A single tryptophan, the only one in the target, sits on a strand at this binding site, with a helix and several loops nearby. The target is a PASTA domain-containing protein from Streptomycetaceae, possibly just one domain of it, and the binder was an 86-residue minibinder with three helices.

Target sequence: MDENEAQQVANTLRRLGIRGIVSPEDLDNPNGRWRVYDSADATTRRDITDEALTVIAGRSQQGGPARGFVVPQSR

Starting binder: DLEKILDEVMSEVDQRLDKISDEAKKGGLSKEELEERLEAVKEIMKKHYKIVKKADGPSAKRARRQFKVLQINIKNRMQDILEDFQ

The two are predicted to dock like this:
């Protein structure tokens, strides 16, 4: 997943009420993989890219079950 | 020292954007007021970037990369606030 794809995923998540933070997987290699995280804090963040793609795929096909995706609340 | 600056920017900007978004959803802002508040956030970003830009060394280069990532995420959030306002 490149930078543009990660940004699109994060934008789609936001419209679903889910906060997604985009960042390079390796900050020293910004041309490498980009991922979507639940936090901007590199020490506590969790990579939620695969969960996000699953949620988006379910929405784009057909209205799936209203299963809550656990949204880390930003404070 | 550069990490502290990044933490301060993230915290202050998040607080301001949360407040702006909440007020906009309640219908308490005109479009002009919304844009003015978002401009204030942009000015905060510019102020802190000037400090990061002046720094030297390998930690400074990494901090500038982190700042760029922050700018991307902040820009996306501000754009979403504007789009939702309509």
């Amino acid at each position: 997943m490149d930078e543009n794809e990660a940004q699109q995923v994060a934008n789609t998540l936001r419209r679903l009420g889910i906060r997604g933070i985009v960042s390079p997987e390796d900050l020293d290699n910004p041309n490498g993989r980009w991922r979507v995280y639940d936090s901007a804090d590199a020490t506590t963040r969790r990579d939620i890219t695969d969960e996000a793609l699953t949620v988006i795929a379910g929405r784009s096909q057909q209205g799936g079950p209203a299963r809550g995706f656990v949204v880390p609340q930003s404070r | 020292d550069l990490e502290k600056i990044l933490d301060e920017v993230m915290s202050e900007v998040d607080q301001r954007l949360d407040k702006i978004s909440d007020e906009a959803k309640k219908g308490g802002l005109s479009k002009e007021e919304l844009e003015e508040r978002l401009e204030a956030v942009k000015e905060i970003m510019k102020k802190h970037y000037k400090i990061v830009k002046k720094a030297d060394g390998p930690s400074a280069k990494r901090a500038r990369r982190q700042f760029k990532v922050l700018q991307i995420n902040i820009k996306n959030r501000m754009q979403d606030i504007l789009e939702d306002f309509q």

All structures were modelled, and every verdict on binding is a prediction drawn from them, not a measurement.

## Candidate 1

Changing the binder's D to N at position 14 and D to Y at position 84 left computed binding about level. D14, on helix 1, had formed a salt bridge with target R19, while D84 had no steady partner. The variant could not be placed confidently, so its contacts were unknown, and the starting design remained the running best.

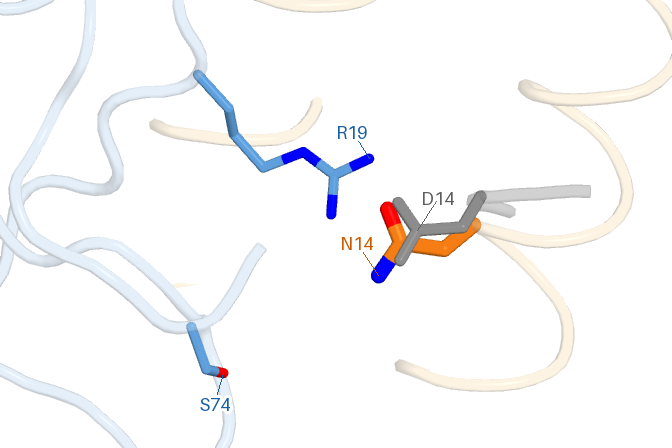
D to N at binder position 14, with target R19 and S74; in all close-ups the old side chain is gray, the new one orange and target residues blue. Throughout, dashed lines are the polar contacts of just the one model drawn; the text counts only contacts that most of the models share.

## Candidate 2

With D to E at binder position 7, computed binding again held steady. This helix 1 aspartate had made no lasting target contact, and the variant's pose was uncertain. The change was not kept.

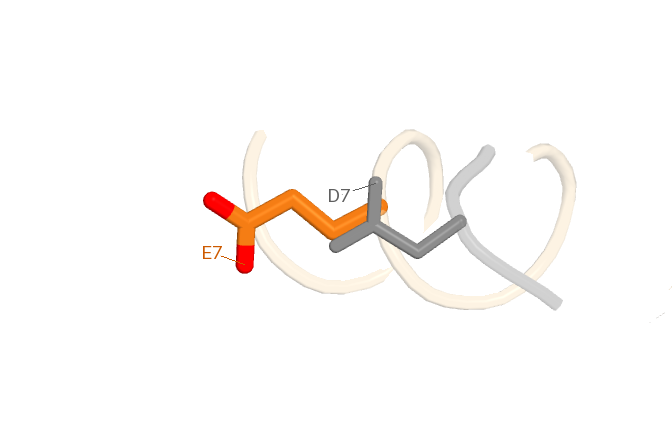
D to E at binder position 7, with no target residue near enough to draw.

## Candidate 3

Two changes on helix 3, K to R at position 68 and L to I at position 70, sent computed binding up. Neither original residue had engaged the target steadily. R68 now formed a salt bridge with target E3, I70 still had no partner, and binder R65 picked up target P30. The new charge pair was a plausible cause, though never tested alone. Both changes entered the running best.

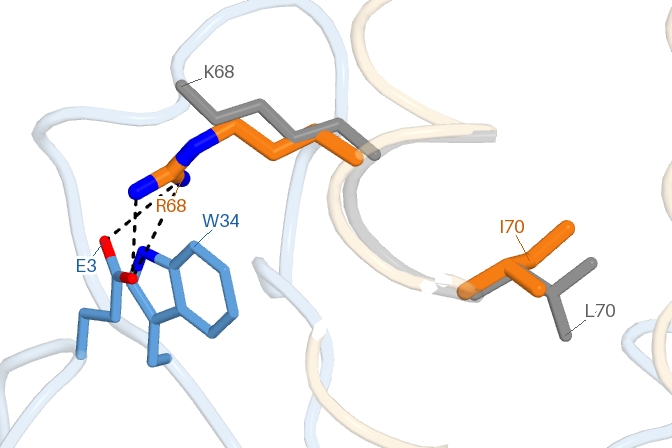
K to R at binder position 68 and L to I at 70, with target E3 and W34.

## Candidate 4

N to T at binder position 73 brought computed binding sharply down. The asparagine had rested against target I21 and hydrogen-bonded to the backbone of V22. No reliable pose emerged for the variant, but the shorter, branched threonine probably could not reach that backbone. N73 stayed.

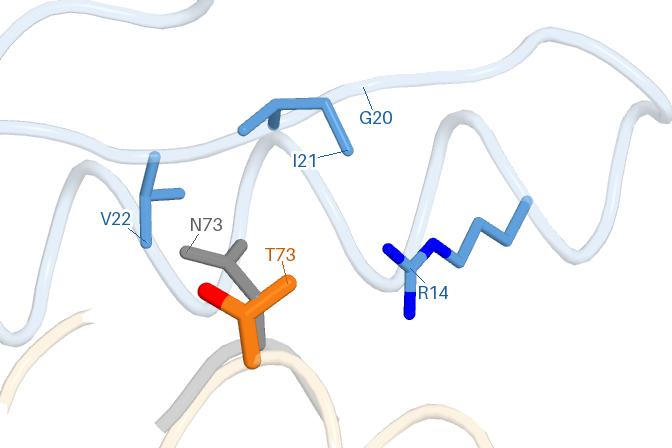
N to T at binder position 73, overlaid on the earlier pose, with target R14, G20, I21 and V22.

## Candidate 5

Computed binding went up with N to F at binder position 76. A hydrogen bond to target Q7 gave way to a ring lying against Q7, V22 and W34, which suggested that this partly hydrophobic patch favored a large nonpolar group. The pose also shifted: binder R62 left target L27 for D41 and T43, while binder M10 and D14 lost their target partners, A40 and R19. F76 was carried forward.

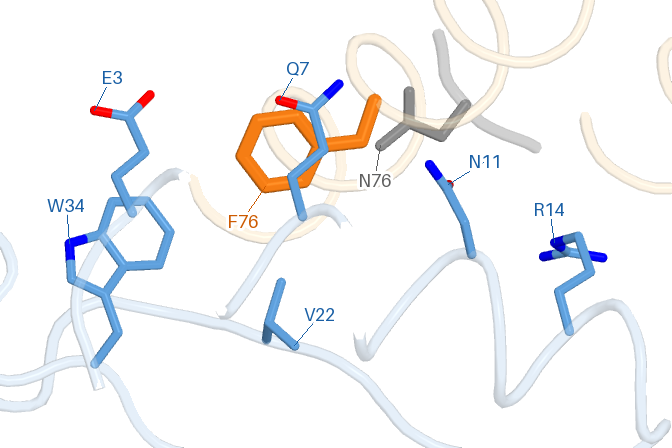
N to F at binder position 76, with target E3, Q7, N11, R14, V22 and W34.

## Candidate 6

The binder took Q to N at position 66, F to S at position 76 and R to Q at position 77, and computed binding went down. Of the target residues previously touched, N66 kept D41 but lost A40, and S76 kept only Q7. Q77 still lay against target R14, without arginine's charge repulsion. Losing the ring's contact with V22 and W34 was the likeliest cost, although the changes could not be separated. None was kept.

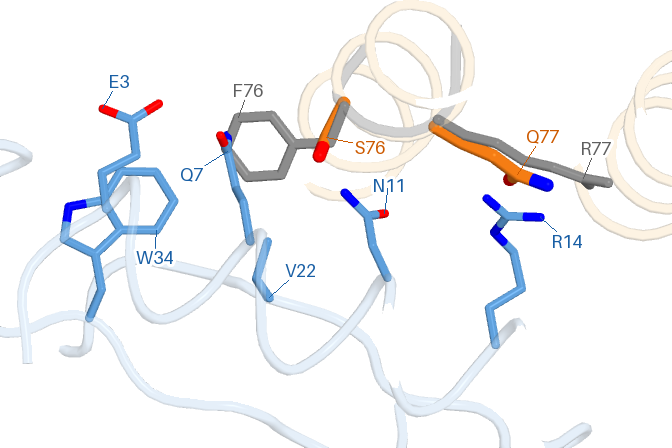
F to S at binder position 76 and R to Q at 77, with target E3, Q7, N11, R14, V22 and W34.

## Candidate 7

Pairing R to M at position 16 with Q to M at position 66 drove computed binding far down. Binder position 16 had no steady target contact before or after. M66 touched target D41 but not A40, and the binder lost both the R62 salt bridge to D41 and the D80 contact with target N11. These losses did not reveal which change was responsible, and the pair was dropped.

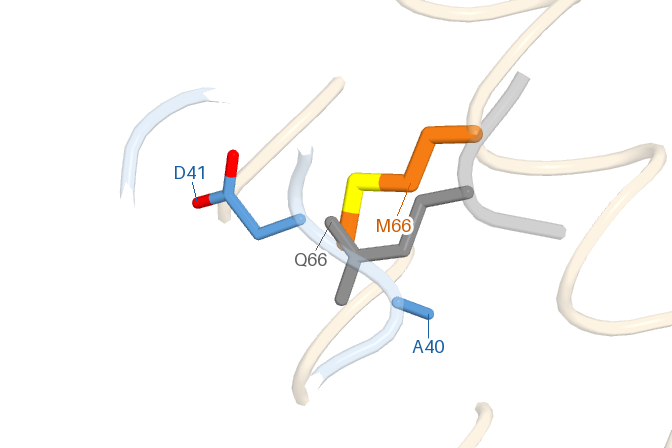
Q to M at binder position 66, with target A40 and D41.

## Candidate 8

Q to M at position 66, now with R to Y at position 77, raised computed binding. M66 covered both target A40 and D41, as glutamine had, and binder I70 gained A40. Y77 kept the contact with target R14 while removing a positive charge beside it, a plausible benefit. Methionine at 66 was evidently not harmful in every setting, which cast suspicion on the earlier change at 16. M66 and Y77 joined the running best.

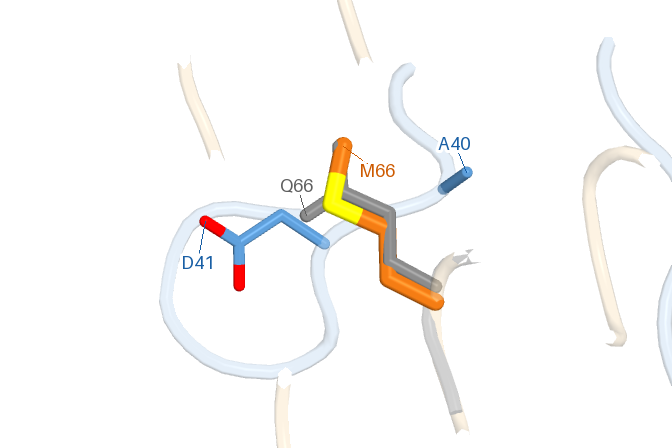
Q to M at binder position 66, with target A40 and D41.

## Candidate 9

After D to E at binder position 14, computed binding went up. The aspartate had been bridging to target R19 again in the running best, whereas the glutamate found no steady partner. The contacts did not explain the gain, but E14 was kept.

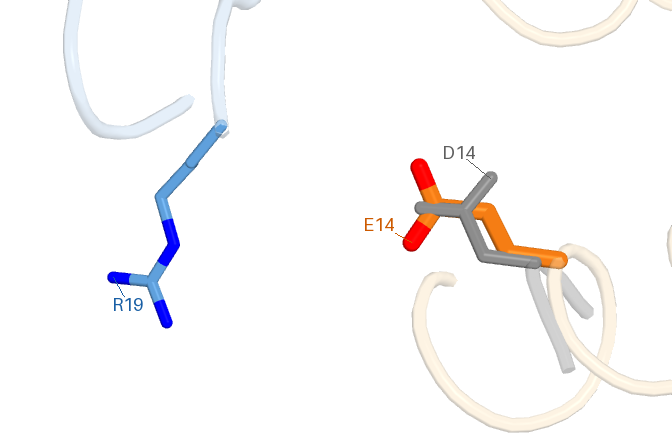
D to E at binder position 14, with target R19.

## Candidate 10

Changing the binder's D to S at position 1, E to F at position 3 and Y to E at position 49 moved computed binding up. Positions 1 and 49 made no steady target contact in either form. Binder E3 had pressed against the like-charged target D41, which F3 only grazed, and binder R62 recovered its bonds to D41 and T43. Relief of that repulsion may have helped, though no change was isolated. All three were retained.

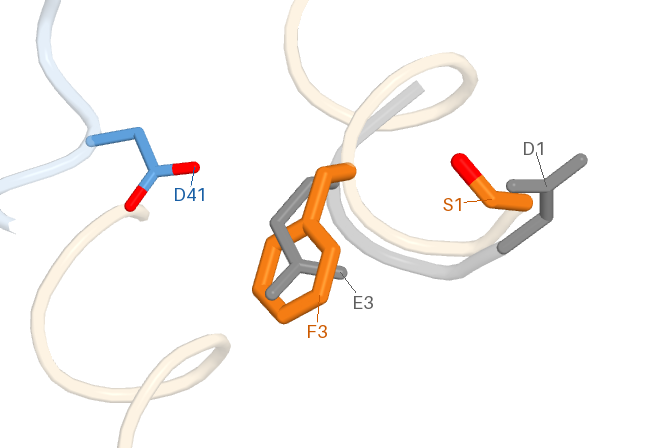
E to F at binder position 3 and D to S at 1, with target D41.

## Candidate 11

V to T at binder position 69 made little difference to computed binding. Valine had touched target S23, L27 and A40; threonine kept only A40. Binder R68 lost its hold on target L27 and D28, while N73 gained packing against V22. Similar size may have made the polar replacement tolerable, but the running best kept valine.

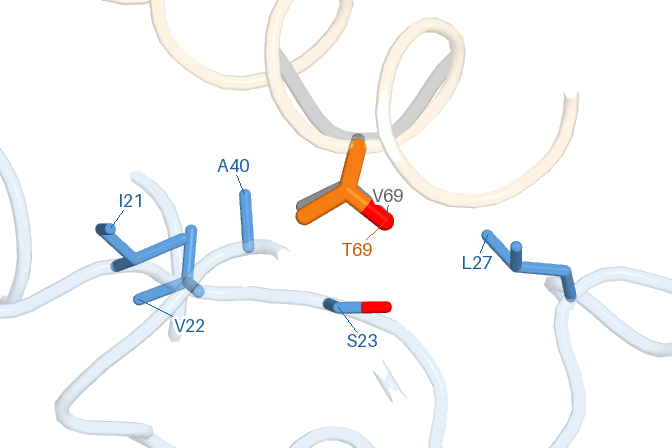
V to T at binder position 69, with target I21, V22, S23, L27 and A40.

## Candidate 12

Computed binding went down with M to L at position 66 and F to L at position 76. L66 left target A40 and D41 and only brushed L27. Where F76 had spanned target E3, Q7, V22 and W34, leucine reached just Q7. The binder shifted, its R62 trading target D41 and T43 for D28. Hydrophobicity alone seemed insufficient at one or both positions, and neither leucine was kept.

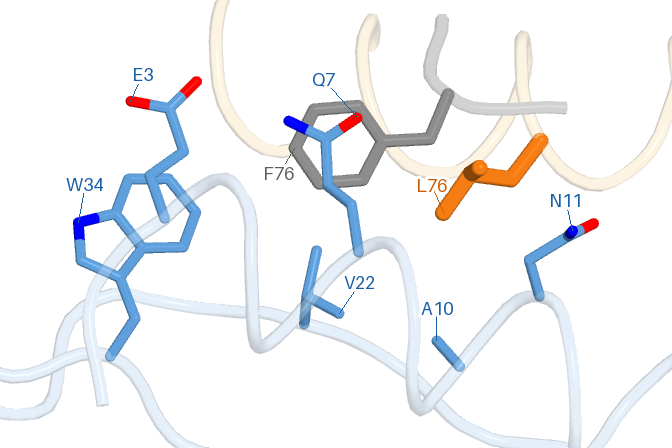
F to L at binder position 76, with target E3, Q7, A10, N11, V22 and W34.

## Candidate 13

R to K at position 62, together with I to W at position 70, lowered computed binding. K62 preserved the salt bridge to target D41 and the hydrogen bond to T43, but not the packing against T43. W70 touched A40 as isoleucine had, and binder M10 lost target I21. Either the slimmer lysine or the bulkier tryptophan could have been the cause, and both were discarded.

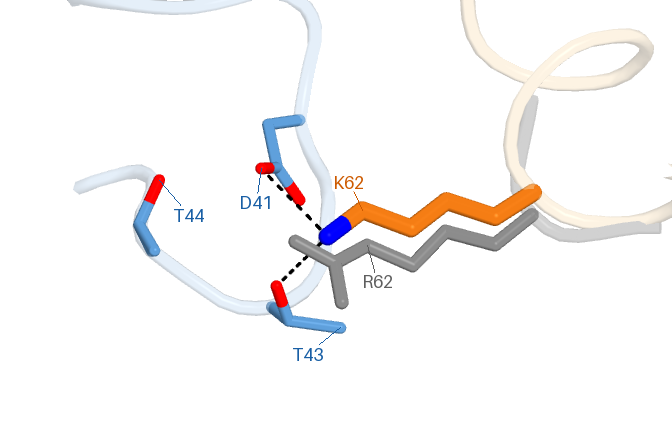
R to K at binder position 62, with target D41, T43 and T44.

## Candidate 14

With R to F at position 68 and D to T at position 80, computed binding went down. F68 still lay on target L27 but could not pair with D28. T80 hydrogen-bonded to target N11 but gave up salt bridges to R14 and R15. Binder E14 picked up target R14, apparently too little to offset the lost charge pairs. The running best stood.

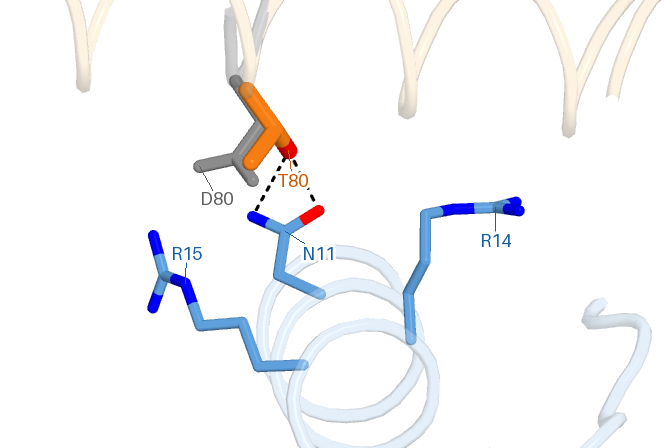
D to T at binder position 80, with target N11, R14 and R15.

## Candidate 15

M to N at position 66 and V to Y at position 69 took computed binding down. N66 exchanged packing on target A40 and D41 for a hydrogen bond to the A40 backbone. Y69 left target S23 and A40 for P24, P30 and W34, keeping L27 and bonding to its backbone. Binder R68 lost its salt bridge to target D28, so the extra contacts may have come at a neighbor's expense. Neither change was adopted.

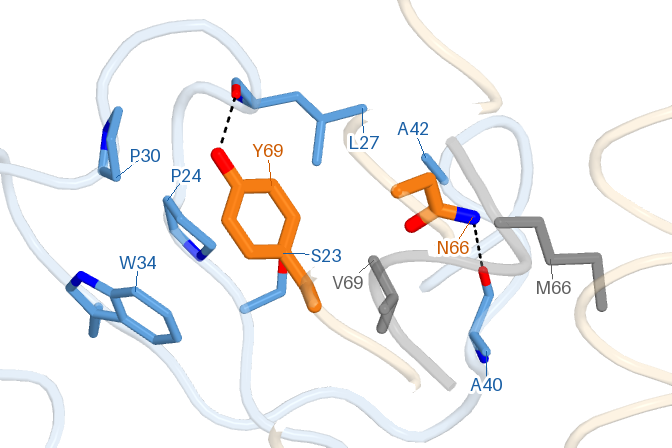
V to Y at binder position 69 and M to N at 66, with target S23, P24, L27, P30, W34, A40 and A42.

## Candidate 16

When the binder took K to P at position 19 and R to P at position 62, computed binding fell. Position 19 had no steady target contact either way, while P62 lost all of arginine's contacts with target D41 and T43. Proline, lacking a backbone amide hydrogen, may also have disturbed both helices. Neither was kept.

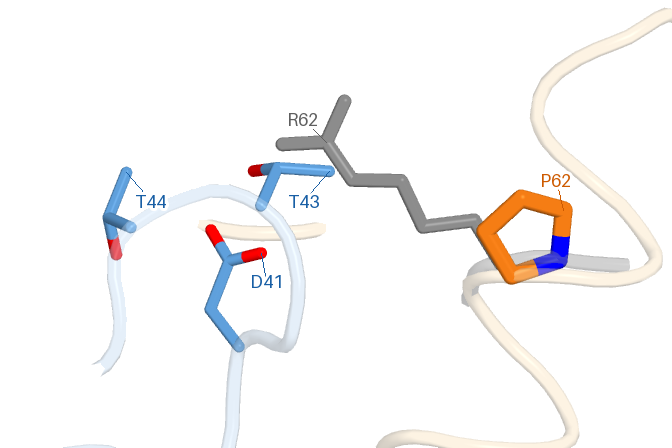
R to P at binder position 62, with target D41, T43 and T44.

## Candidate 17

E to Q at position 14 and V to Y at position 69 sent computed binding steeply down. Binder Q14 skimmed target R14 and R19, where glutamate had no steady contact. Y69 again left target A40 and spread toward P24, P30 and W34. The pose shifted, bringing binder F3 onto target L27, D41 and A42 and pulling R62 off D41 and T43. Both tyrosine variants had lost a salt bridge, hinting that the ring was too bulky here. The pair was rejected.

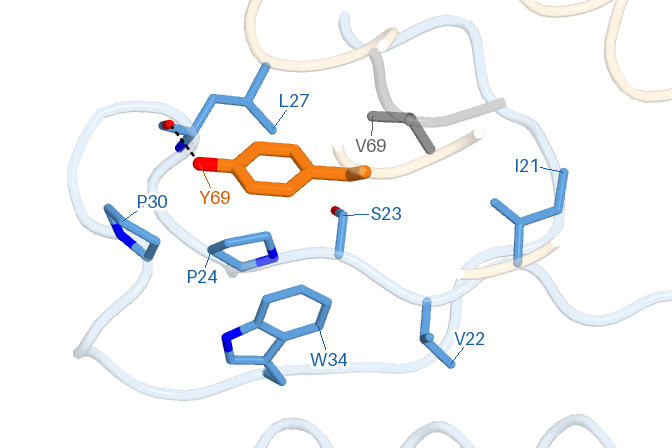
V to Y at binder position 69, with target I21, V22, S23, P24, L27, P30 and W34.

## The design and its target

The overall best was candidate 10, with a confidently modelled interface and computed binding far above the start. It carried S1, F3, E14, E49, M66, R68, I70, F76 and Y77.

Final binder: SLFKILDEVMSEVEQRLDKISDEAKKGGLSKEELEERLEAVKEIMKKHEKIVKKADGPSAKRARRMFRVIQINIKFYMQDILEDFQ

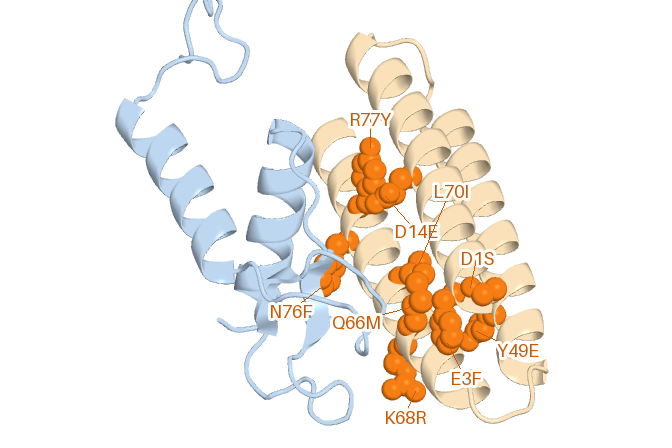
The final complex, with the target pale blue, the binder pale orange and side chains that differ from the start as orange spheres.

The predictions favored an interface carried by binder helix 3. The clearest evidence, from single changes, supported asparagine at 73 to bond with the target's V22 backbone and phenylalanine at 76 against Q7, V22 and W34. Around these, the preferred design had a compact residue at 69, methionine at 66 and isoleucine at 70 over target A40, and uncharged tyrosine at 77 against target R14. Complementary charges flanked this center: binder arginines at 62, 65 and 68 faced target D41 and D28, while aspartates at 80 and 84 faced target R14 and R15.

The predictions argued against threonine at binder position 73. Less directly, since the changes came in combinations, they disfavored smaller residues at 76, large rings at 69 or 70, helix prolines, lost salt bridges at 62, 68 or 80, and like charges beside target D41 or R14.